The target was a NIPSNAP domain-containing protein from Alphaproteobacteria. The binding site spanned a helical stretch and the neighbouring strands, with exposed isoleucines among polar and charged side chains.

Target sequence: MIIEHRTYKIKPGKLNLLMDLYEKEGMAVHKEILGNQIGYFYTEIGPLNEIVHLYGYESLDDRAKRRKKLSQNEVWQKYITKAIDLIEYQESKILLPADFSAIK

Starting antibody Fv: VH: EVQLVQSGAEVKKPGESLKISCKGSGYTRGIQLIGWVRQMPGKGLEWMGMIILNSGDAYYSEKFKVQVTISADKSISTAYLQWSSLKASDTAMYYCARRKTADIKALYYWGQGTLVTVSS VL: DIVMTQTPLSLSVTPGQPASISCRSSQSLLDDNGKNKLHWYLQKPGQSPQLLIYEASNRASGVPDRFSGSGSGTDFTLKISRVEAEDVGVYYCMQSYTIHSTFGQGTKVEIK

Folding the sequences together gives this model.
Amino acid sequence: MIIEHRTYKIKPGKLNLLMDLYEKEGMAVHKEILGNQIGYFYTEIGPLNEIVHLYGYESLDDRAKRRKKLSQNEVWQKYITKAIDLIEYQESKILLPADFSAIK
Amino acid sequence: EVQLVQSGAEVKKPGESLKISCKGSGYTRGIQLIGWVRQMPGKGLEWMGMIILNSGDAYYSEKFKVQVTISADKSISTAYLQWSSLKASDTAMYYCARRKTADIKALYYWGQGTLVTVSS
Amino acid sequence: DIVMTQTPLSLSVTPGQPASISCRSSQSLLDDNGKNKLHWYLQKPGQSPQLLIYEASNRASGVPDRFSGSGSGTDFTLKISRVEAEDVGVYYCMQSYTIHSTFGQGTKVEIK
Repeated sequence: MIIEHRTYKIKPGKLNLLMDLYEKEGMAVHKEILGNQIGYFYTEIGPLNEIVHLYGYESLDDRAKRRKKLSQNEVWQKYITKAIDLIEYQESKILLPADFSAIK
Repeated sequence: EVQLVQSGAEVKKPGESLKISCKGSGYTRGIQLIGWVRQMPGKGLEWMGMIILNSGDAYYSEKFKVQVTISADKSISTAYLQWSSLKASDTAMYYCARRKTADIKALYYWGQGTLVTVSS
Repeated sequence: DIVMTQTPLSLSVTPGQPASISCRSSQSLLDDNGKNKLHWYLQKPGQSPQLLIYEASNRASGVPDRFSGSGSGTDFTLKISRVEAEDVGVYYCMQSYTIHSTFGQGTKVEIK
């Protein structure tokens, strides 16, 4: 399994608005299409207004297929149109679990 | 200063693959959205789709979603537009363009264009 | 898709005279923050498009004062108070209200 670690820095004062928007308009289709959300987190202490997502995929090819399907989904596109205005910065990186990791 | 430099002109035959590039310099932090715009000979501008360079998330207009692939290599600040099988009707000028800031959605910076000619 | 309709499609102007280009969208471009997601571009002969006006009325950096934008919702206007020879080209409006932008058909401006 490979793991995608996505970090979002949300505009000041917009964190709860984005999380509410995601839950109501984006979450169902996002989880269905990507298939394995490991977690959705926000910062309590440290750099505030940050959200972290973790997703598992079988491979980079699996990720590419799922994300292409997501990008073409109309419900997701409507969510992204609203959500992108609330995000100050985003990035993605791909992780491999160590042999001793509880998540593999 | 932000600059977008596109790969050079291409002359191709129908059925061939092609990948053209748009390299940015002076990218700032924030959402780096690169759009692709087609201009057929003697015609107006057409939005093809976009990519968020930071994450590789691509979004396609309905007309182009099965015709092209938009991708990125963040490590070299480069976006790509790719065809698996070119048609004569793909003959056009292709521009990349970028927003100045995330909240001002105007395409502020434009590449010089890449002329793609597809002929037998 | 949001349809953008420009009028006129072609315009011949005597140097020093005003010009006006209209752009109409099939739905409102006014967002929840009160910003009109409508932008104007000029493509000079042989060049890439360049931004003139963003969010209906704001001039981009380096754009002369003779260019002004107005309008809201579905109806927008670009005005050139005194057309100069360097203003020749095709003018486009573009909406960015949705994630998939659309352009108007273009208005070709020529000097007599």

Residues are numbered sequentially along each chain, not by an antibody scheme. All structures and binding effects were computed, and confirming them would take experiments.

In the starting design, the first lead, heavy Ile31 lay against target Ile87, heavy Leu33 against target Ile84, and heavy Tyr59 and light Ile99 against target Ile80. Heavy Ser55 hydrogen-bonded to target Gln90, and light His100 to target Gln77. Salt bridges joined heavy Asp57 to target Arg6 and Arg67, heavy Lys74 to target Glu91, and heavy Lys105 to target Asp85.

## Trial 1: heavy 55 and 103

With aspartate in place of heavy Ser55 and serine in place of heavy Asp103, the prediction was this: the variant bound worse. Ser55, in CDR-H2, had hydrogen-bonded to target Gln90, while Asp103, in CDR-H3, had only grazed target Lys11. The variant could not be placed reliably, so its contacts were unknown. Disturbing the serine's bond seemed the likelier cause, and the starting design remained the current lead.

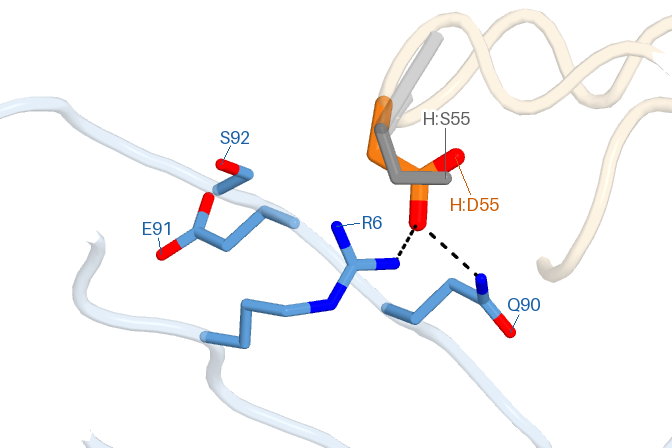
Aspartate in place of heavy Ser55 near target Arg6, Gln90, Glu91 and Ser92, with the old side chain gray, the new one orange and target residues blue. Throughout, dashed lines are the polar contacts of just the one model drawn; only those that persist from model to model count as bonds in the text.

## Trial 2: heavy 55 and 59

It seemed that tyrosine in place of heavy Ser55 and arginine in place of heavy Tyr59 left predicted affinity far lower. Tyr59 had rested against target Ser71 and Ile80. No dependable pose emerged, but a bulky ring may have crowded the serine's spot by target Gln90, and a charged arginine may have covered the isoleucine poorly. Neither change was kept.

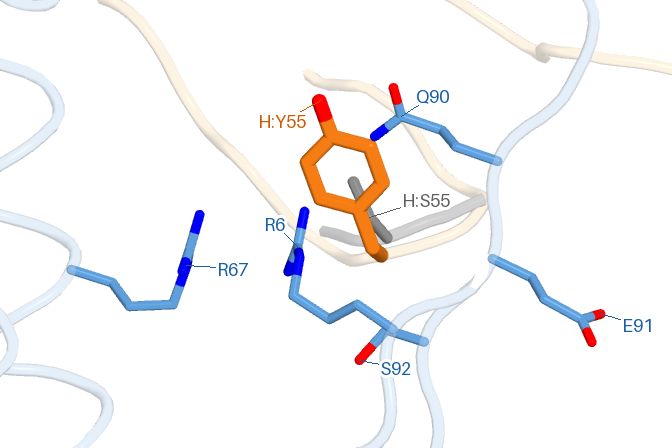
Tyrosine in place of heavy Ser55, laid onto the earlier design's pose, near target Arg6, Arg67 and Gln90.

## Trial 3: heavy 28 and 55

Serine in place of heavy Thr28 and aspartate in place of heavy Ser55 left the Fv a weaker predicted binder. Thr28, in CDR-H1, had made no lasting target contact, and the variant's pose was uncertain. Suspicion again fell on the aspartate, whose charge may have been unwelcome near target Glu91. The current lead stood.

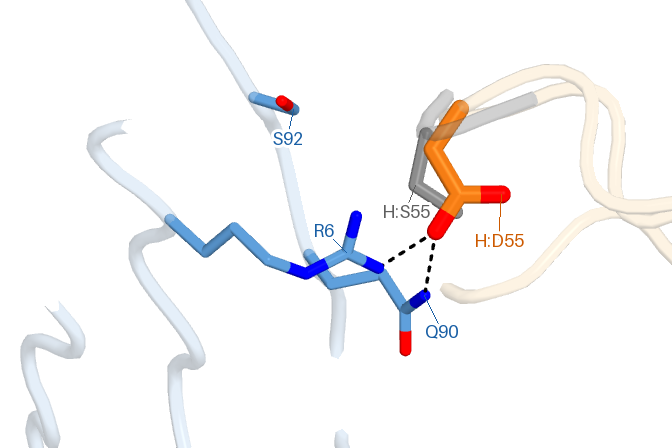
Aspartate in place of heavy Ser55, with target Arg6, Gln90 and Ser92.

## Trial 4: heavy 30 and 31

For arginine in place of heavy Gly30 and leucine in place of heavy Ile31, the computed result was about the same binding. Arginine only brushed target Glu88 and Tyr89, as glycine had. Leucine gave up target Ile87 for Ile84, Tyr89 and Gln90, and its backbone hydrogen-bonded to that of target Glu88. The rearrangement apparently brought no net benefit and was not carried forward.

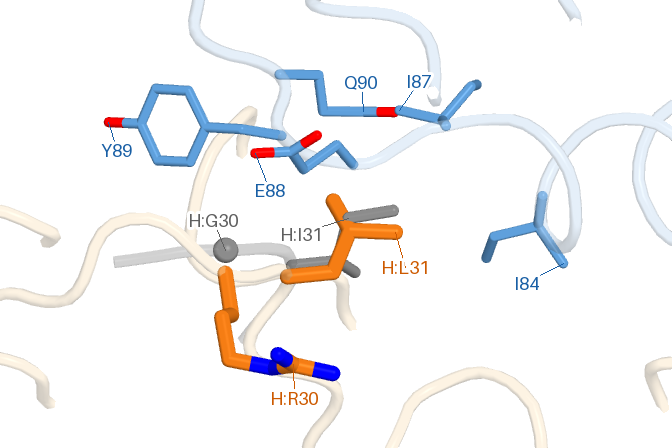
Leucine in place of heavy Ile31 and arginine in place of heavy Gly30, with target Ile84 and Ile87 through Gln90.

## Trial 5: heavy 55 and 100

It appeared that aspartate in place of heavy Ser55 and glutamine in place of heavy Lys100 left modelled affinity far lower. Ser55 had bonded to target Gln90, whereas Lys100 had held no stable contact. With no trustworthy pose, contacts could not explain why this pair fared worse than the other aspartate variants. Both changes were dropped.

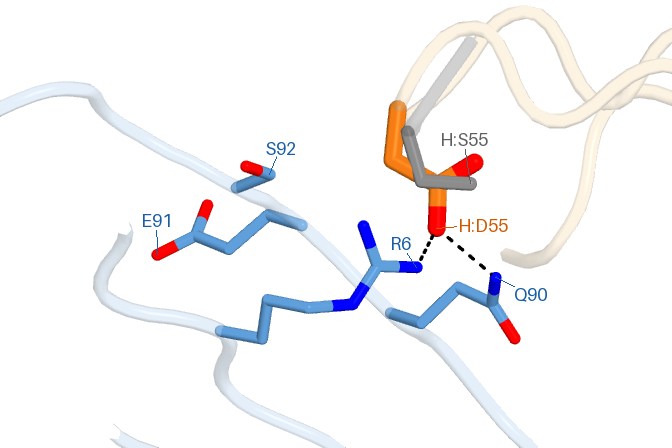
Aspartate in place of heavy Ser55 beside target Arg6, Gln90, Glu91 and Ser92.

## Trial 6: heavy 30

Proline in place of heavy Gly30 left the Fv a roughly equal binder in the prediction. Glycine had skimmed target Glu88 and Tyr89, and proline skimmed only Glu88. Elsewhere, the backbone hydrogen bond between heavy Ala58 and target Ser71 disappeared. The loop seemed to tolerate a rigid residue here without profiting, so glycine stayed.

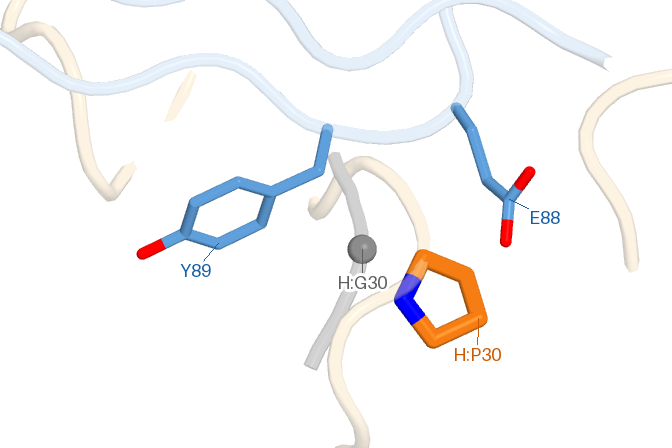
Proline in place of heavy Gly30, with target Glu88 and Tyr89.

## Trial 7: heavy 33

The verdict on asparagine in place of heavy Leu33 was worse predicted binding. Leucine had packed against target Ile84, and the variant had no well-defined pose. Asparagine is similar in size but polar, so the loss suggested that this position needed a hydrophobic side chain. Leucine was retained.

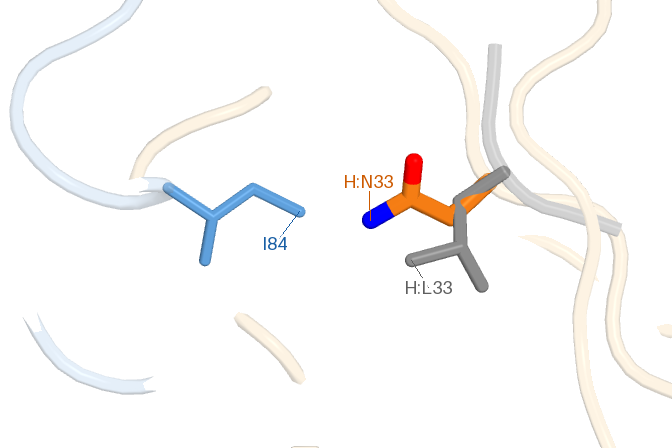
Asparagine in place of heavy Leu33, with target Ile84.

## Trial 8: heavy 52

It seemed that leucine in place of heavy Ile52 left computed affinity about where it was. The side chain shifted its packing from target Gln90 to Ile84, and light Ile99 picked up target Gln77. Either hydrophobic isomer apparently served, and the current lead was unchanged.

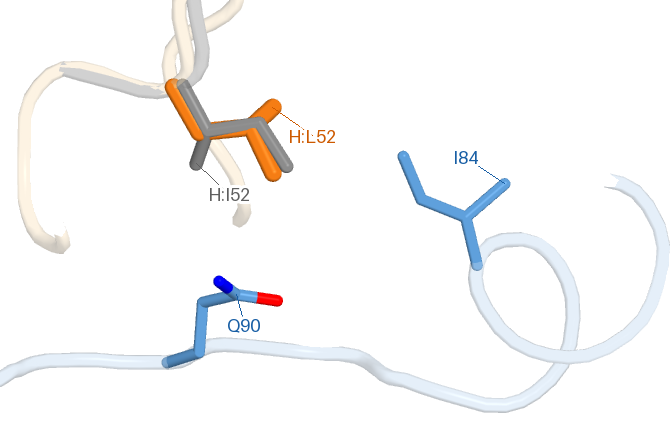
Leucine in place of heavy Ile52, with target Ile84 and Gln90.

## Trial 9: heavy 105

Arginine in place of heavy Lys105 left the Fv a stronger predicted binder. This CDR-H3 residue kept its salt bridge to target Asp85 and added a hydrogen bond to the backbone of target Thr81. Light Ile99 also gained packing against target Gln77. Arginine's broad guanidinium group can reach a carboxylate and a backbone carbonyl together, which plausibly helped. The variant became the current lead.

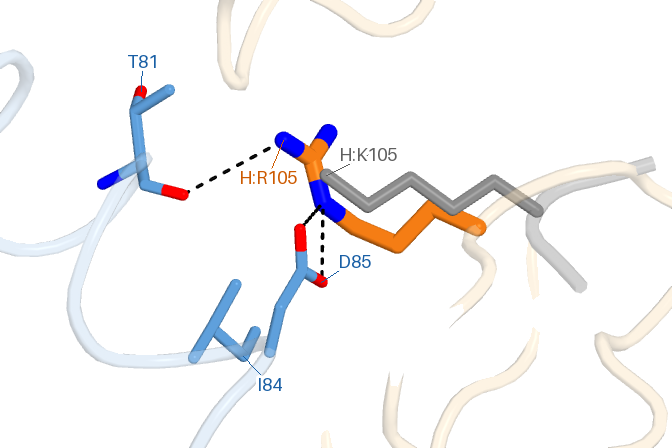
Arginine in place of heavy Lys105, with target Thr81, Ile84 and Asp85.

## Trial 10: heavy 32 and 99

With tyrosine in place of heavy Gln32 and tyrosine in place of heavy Arg99, the prediction was this: the variant bound better. Gln32 had lacked a persistent contact, while Arg99 had formed a salt bridge with target Asp85. Neither tyrosine consistently touched the target.

Around them, heavy Arg29 settled against target Tyr89, heavy Ala102 against target Ile84, and heavy Asp103 against target Asp85. Heavy Ile52 left target Gln90, and the contacts gained in trial 9 lapsed. The tyrosines may have reshaped the loops, though their separate roles were unknown. Both joined Arg105 in the current lead.

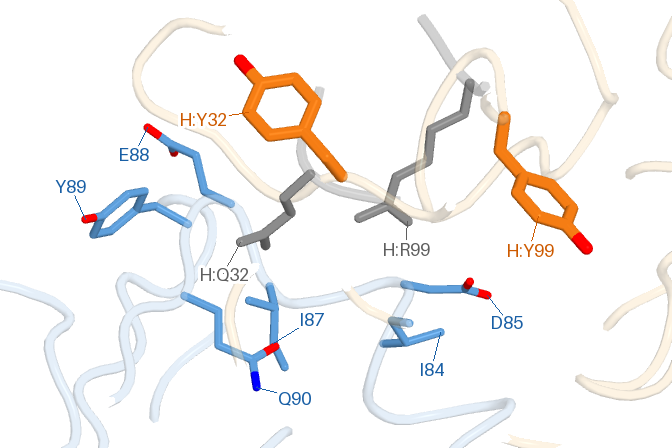
Tyrosines in place of heavy Arg99 and Gln32, with target Ile84, Asp85 and Ile87 through Gln90.

## Trial 11: heavy 103

It appeared that glycine in place of heavy Asp103 left predicted affinity higher. The aspartate had formed a salt bridge with target Lys11 but also pressed against target Asp85. Glycine only grazed Asp85, and light Ile99 regained target Gln77. Relieving repulsion between like charges may have outweighed the lost bridge, or the loop may have benefited from glycine's flexibility. Gly103 entered the current lead.

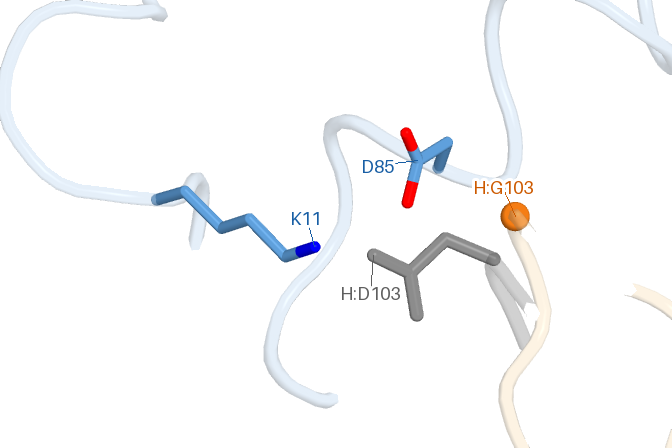
Glycine in place of heavy Asp103, with target Lys11 and Asp85.

## Trial 12: heavy 30 and 99

For arginine in place of heavy Gly30 and arginine in place of heavy Tyr99, the computed result was worse binding. Arg30, like glycine, hardly reached target Glu88 and Tyr89, and Arg99 made only glancing contact with target Ile84 and Asp85. Heavy Ile31 gained a backbone bond to target Glu88 but left Ile84, and heavy Arg105 recovered a salt bridge to target Asp85 that the current lead lacked. Backbone hydrogen bonds from heavy Ala58 to target Ser71 and from heavy Lys65 to target Lys68 were lost, suggesting a looser fit along the helices. The pair was dropped.

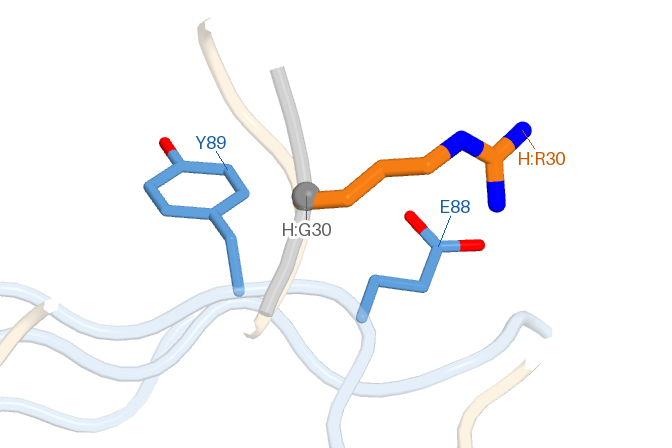
Arginine in place of heavy Gly30, with target Glu88 and Tyr89.

## Trial 13: heavy 30

Arginine in place of heavy Gly30, on its own, left the Fv a weaker predicted binder. The arginine merely brushed target Glu88. Heavy Ile31 again bonded to that residue's backbone, and heavy Ile52 and Ser55 packed against target Gln90. However, heavy Arg29 lost target Tyr89, and heavy Asn54 lost its hydrogen bond to the Gln90 backbone. Since arginine had been tolerated alongside leucine in trial 4, its cost probably depended on the surrounding residues. Glycine stayed.

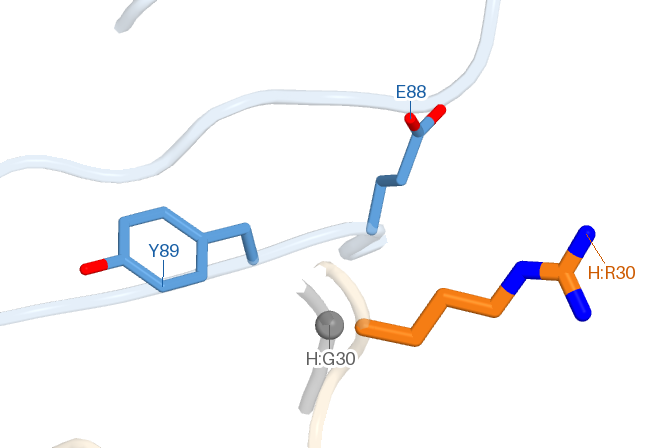
Arginine in place of heavy Gly30 beside target Glu88 and Tyr89.

## Trial 14: heavy 30 and 31

It seemed that lysine in place of heavy Gly30 and phenylalanine in place of heavy Ile31 left modelled affinity far lower. Lysine lost even glycine's faint contacts. Ile31 had nestled among target Ile84, Ile87 and Gln90, whereas phenylalanine lay over Ile87, Glu88 and Tyr89. Heavy Arg29 came off target Tyr89 and heavy Asn54 off target Gln90, where heavy Ile52 and Ser55 gained packing. The ring may have displaced the loop, but its effect could not be separated from the lysine's. Neither was kept.

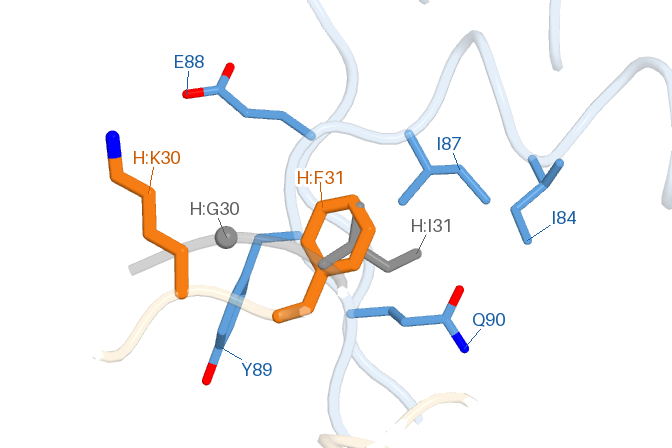
Phenylalanine in place of heavy Ile31 and lysine in place of heavy Gly30, with target Ile84 and Ile87 through Gln90.

## Trial 15: heavy 102

The verdict on methionine in place of heavy Ala102 was much worse predicted binding. Methionine contacted target Ile84, as alanine had, but heavy Ile31 moved from target Ile84 and Ile87 to Tyr89, which heavy Arg29 lost. Heavy Ile52 gained target Gln90 and heavy Arg105 bridged to target Asp85, without making up the loss. The longer side chain probably crowded Ile31 off the hydrophobic patch, and alanine stayed.

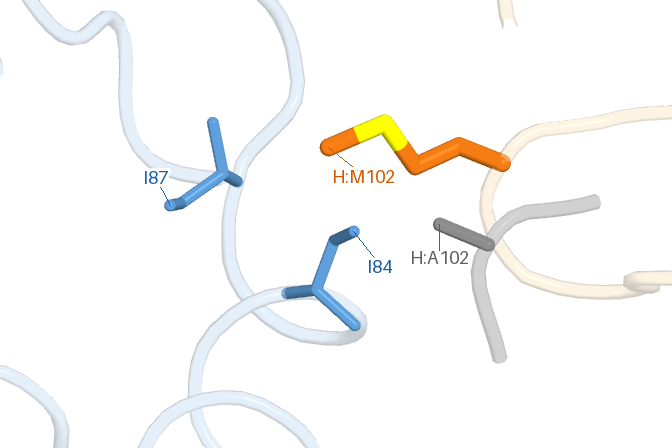
Methionine in place of heavy Ala102, with target Ile84 and Ile87.

## Trial 16: heavy 102

Isoleucine in place of heavy Ala102 left the Fv a far weaker predicted binder. It too met target Ile84, with the same gains and losses as methionine, including heavy Ile31's departure from target Ile84 and Ile87. That branched and flexible side chains behaved alike pointed to size as the problem. The current lead stood.

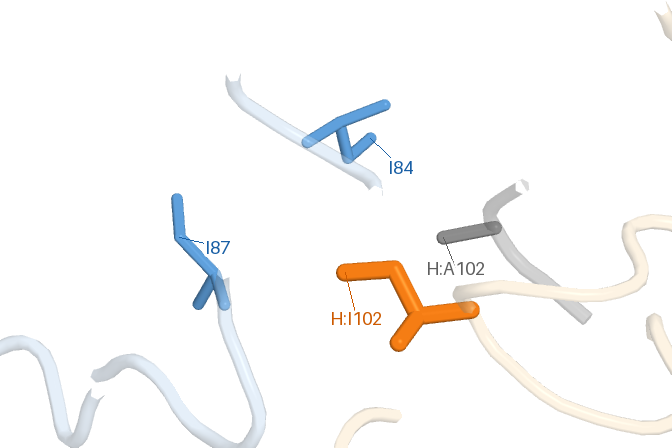
Isoleucine in place of heavy Ala102, with target Ile84 and Ile87.

## What the predictions favored

The best design came from trial 11 and was predicted to bind far better than the start. Its heavy chain carried tyrosines in place of Gln32 and Arg99, glycine in place of Asp103, and arginine in place of Lys105.

Final sequence: VH: EVQLVQSGAEVKKPGESLKISCKGSGYTRGIYLIGWVRQMPGKGLEWMGMIILNSGDAYYSEKFKVQVTISADKSISTAYLQWSSLKASDTAMYYCARYKTAGIRALYYWGQGTLVTVSS VL: DIVMTQTPLSLSVTPGQPASISCRSSQSLLDDNGKNKLHWYLQKPGQSPQLLIYEASNRASGVPDRFSGSGSGTDFTLKISRVEAEDVGVYYCMQSYTIHSTFGQGTKVEIK

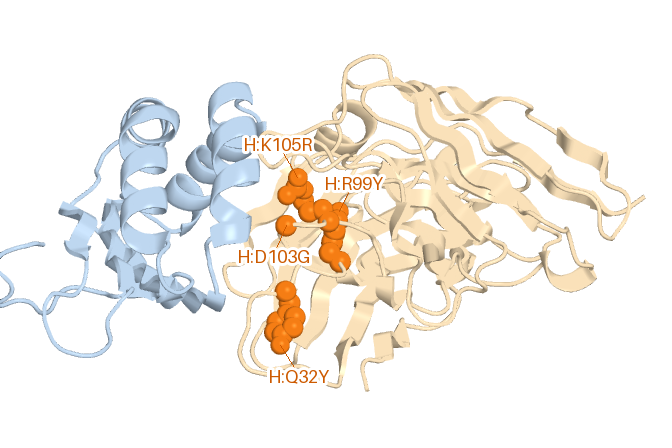
The final complex, with the target pale blue, the binder pale orange and side chains that differ from the start as orange spheres.

The predictions favored closely fitted hydrophobic residues around target Ile84 and Ile87: aliphatic side chains at heavy 31, 33 and 52, and a small alanine at heavy 102. Heavy Tyr59 and light Ile99 covered target Ile80, and heavy Arg29 lay against target Tyr89.

Polar contacts surrounded this patch, though most were never tested individually. Heavy Asn54 and Ser55 hydrogen-bonded to target Gln90, and light His100 to target Gln77. Heavy Asp57 paired with target Arg6 and Arg67, and light Asp32 with target Lys82. The models preferred glycine at heavy 103, the tyrosine pair at heavy 32 and 99, and arginine at heavy 105, which ended up bonded to the backbone of target Thr81.

They disfavored bulk at heavy 102, polar asparagine at heavy 33, an acid beside target Asp85 and, in the best design, a long basic residue at heavy 30. Every variant replacing heavy Ser55 also fared worse, although each carried a second change. Extra salt bridges did not reliably raise predicted affinity, and preserving the fit around target Ile84 appeared to matter more.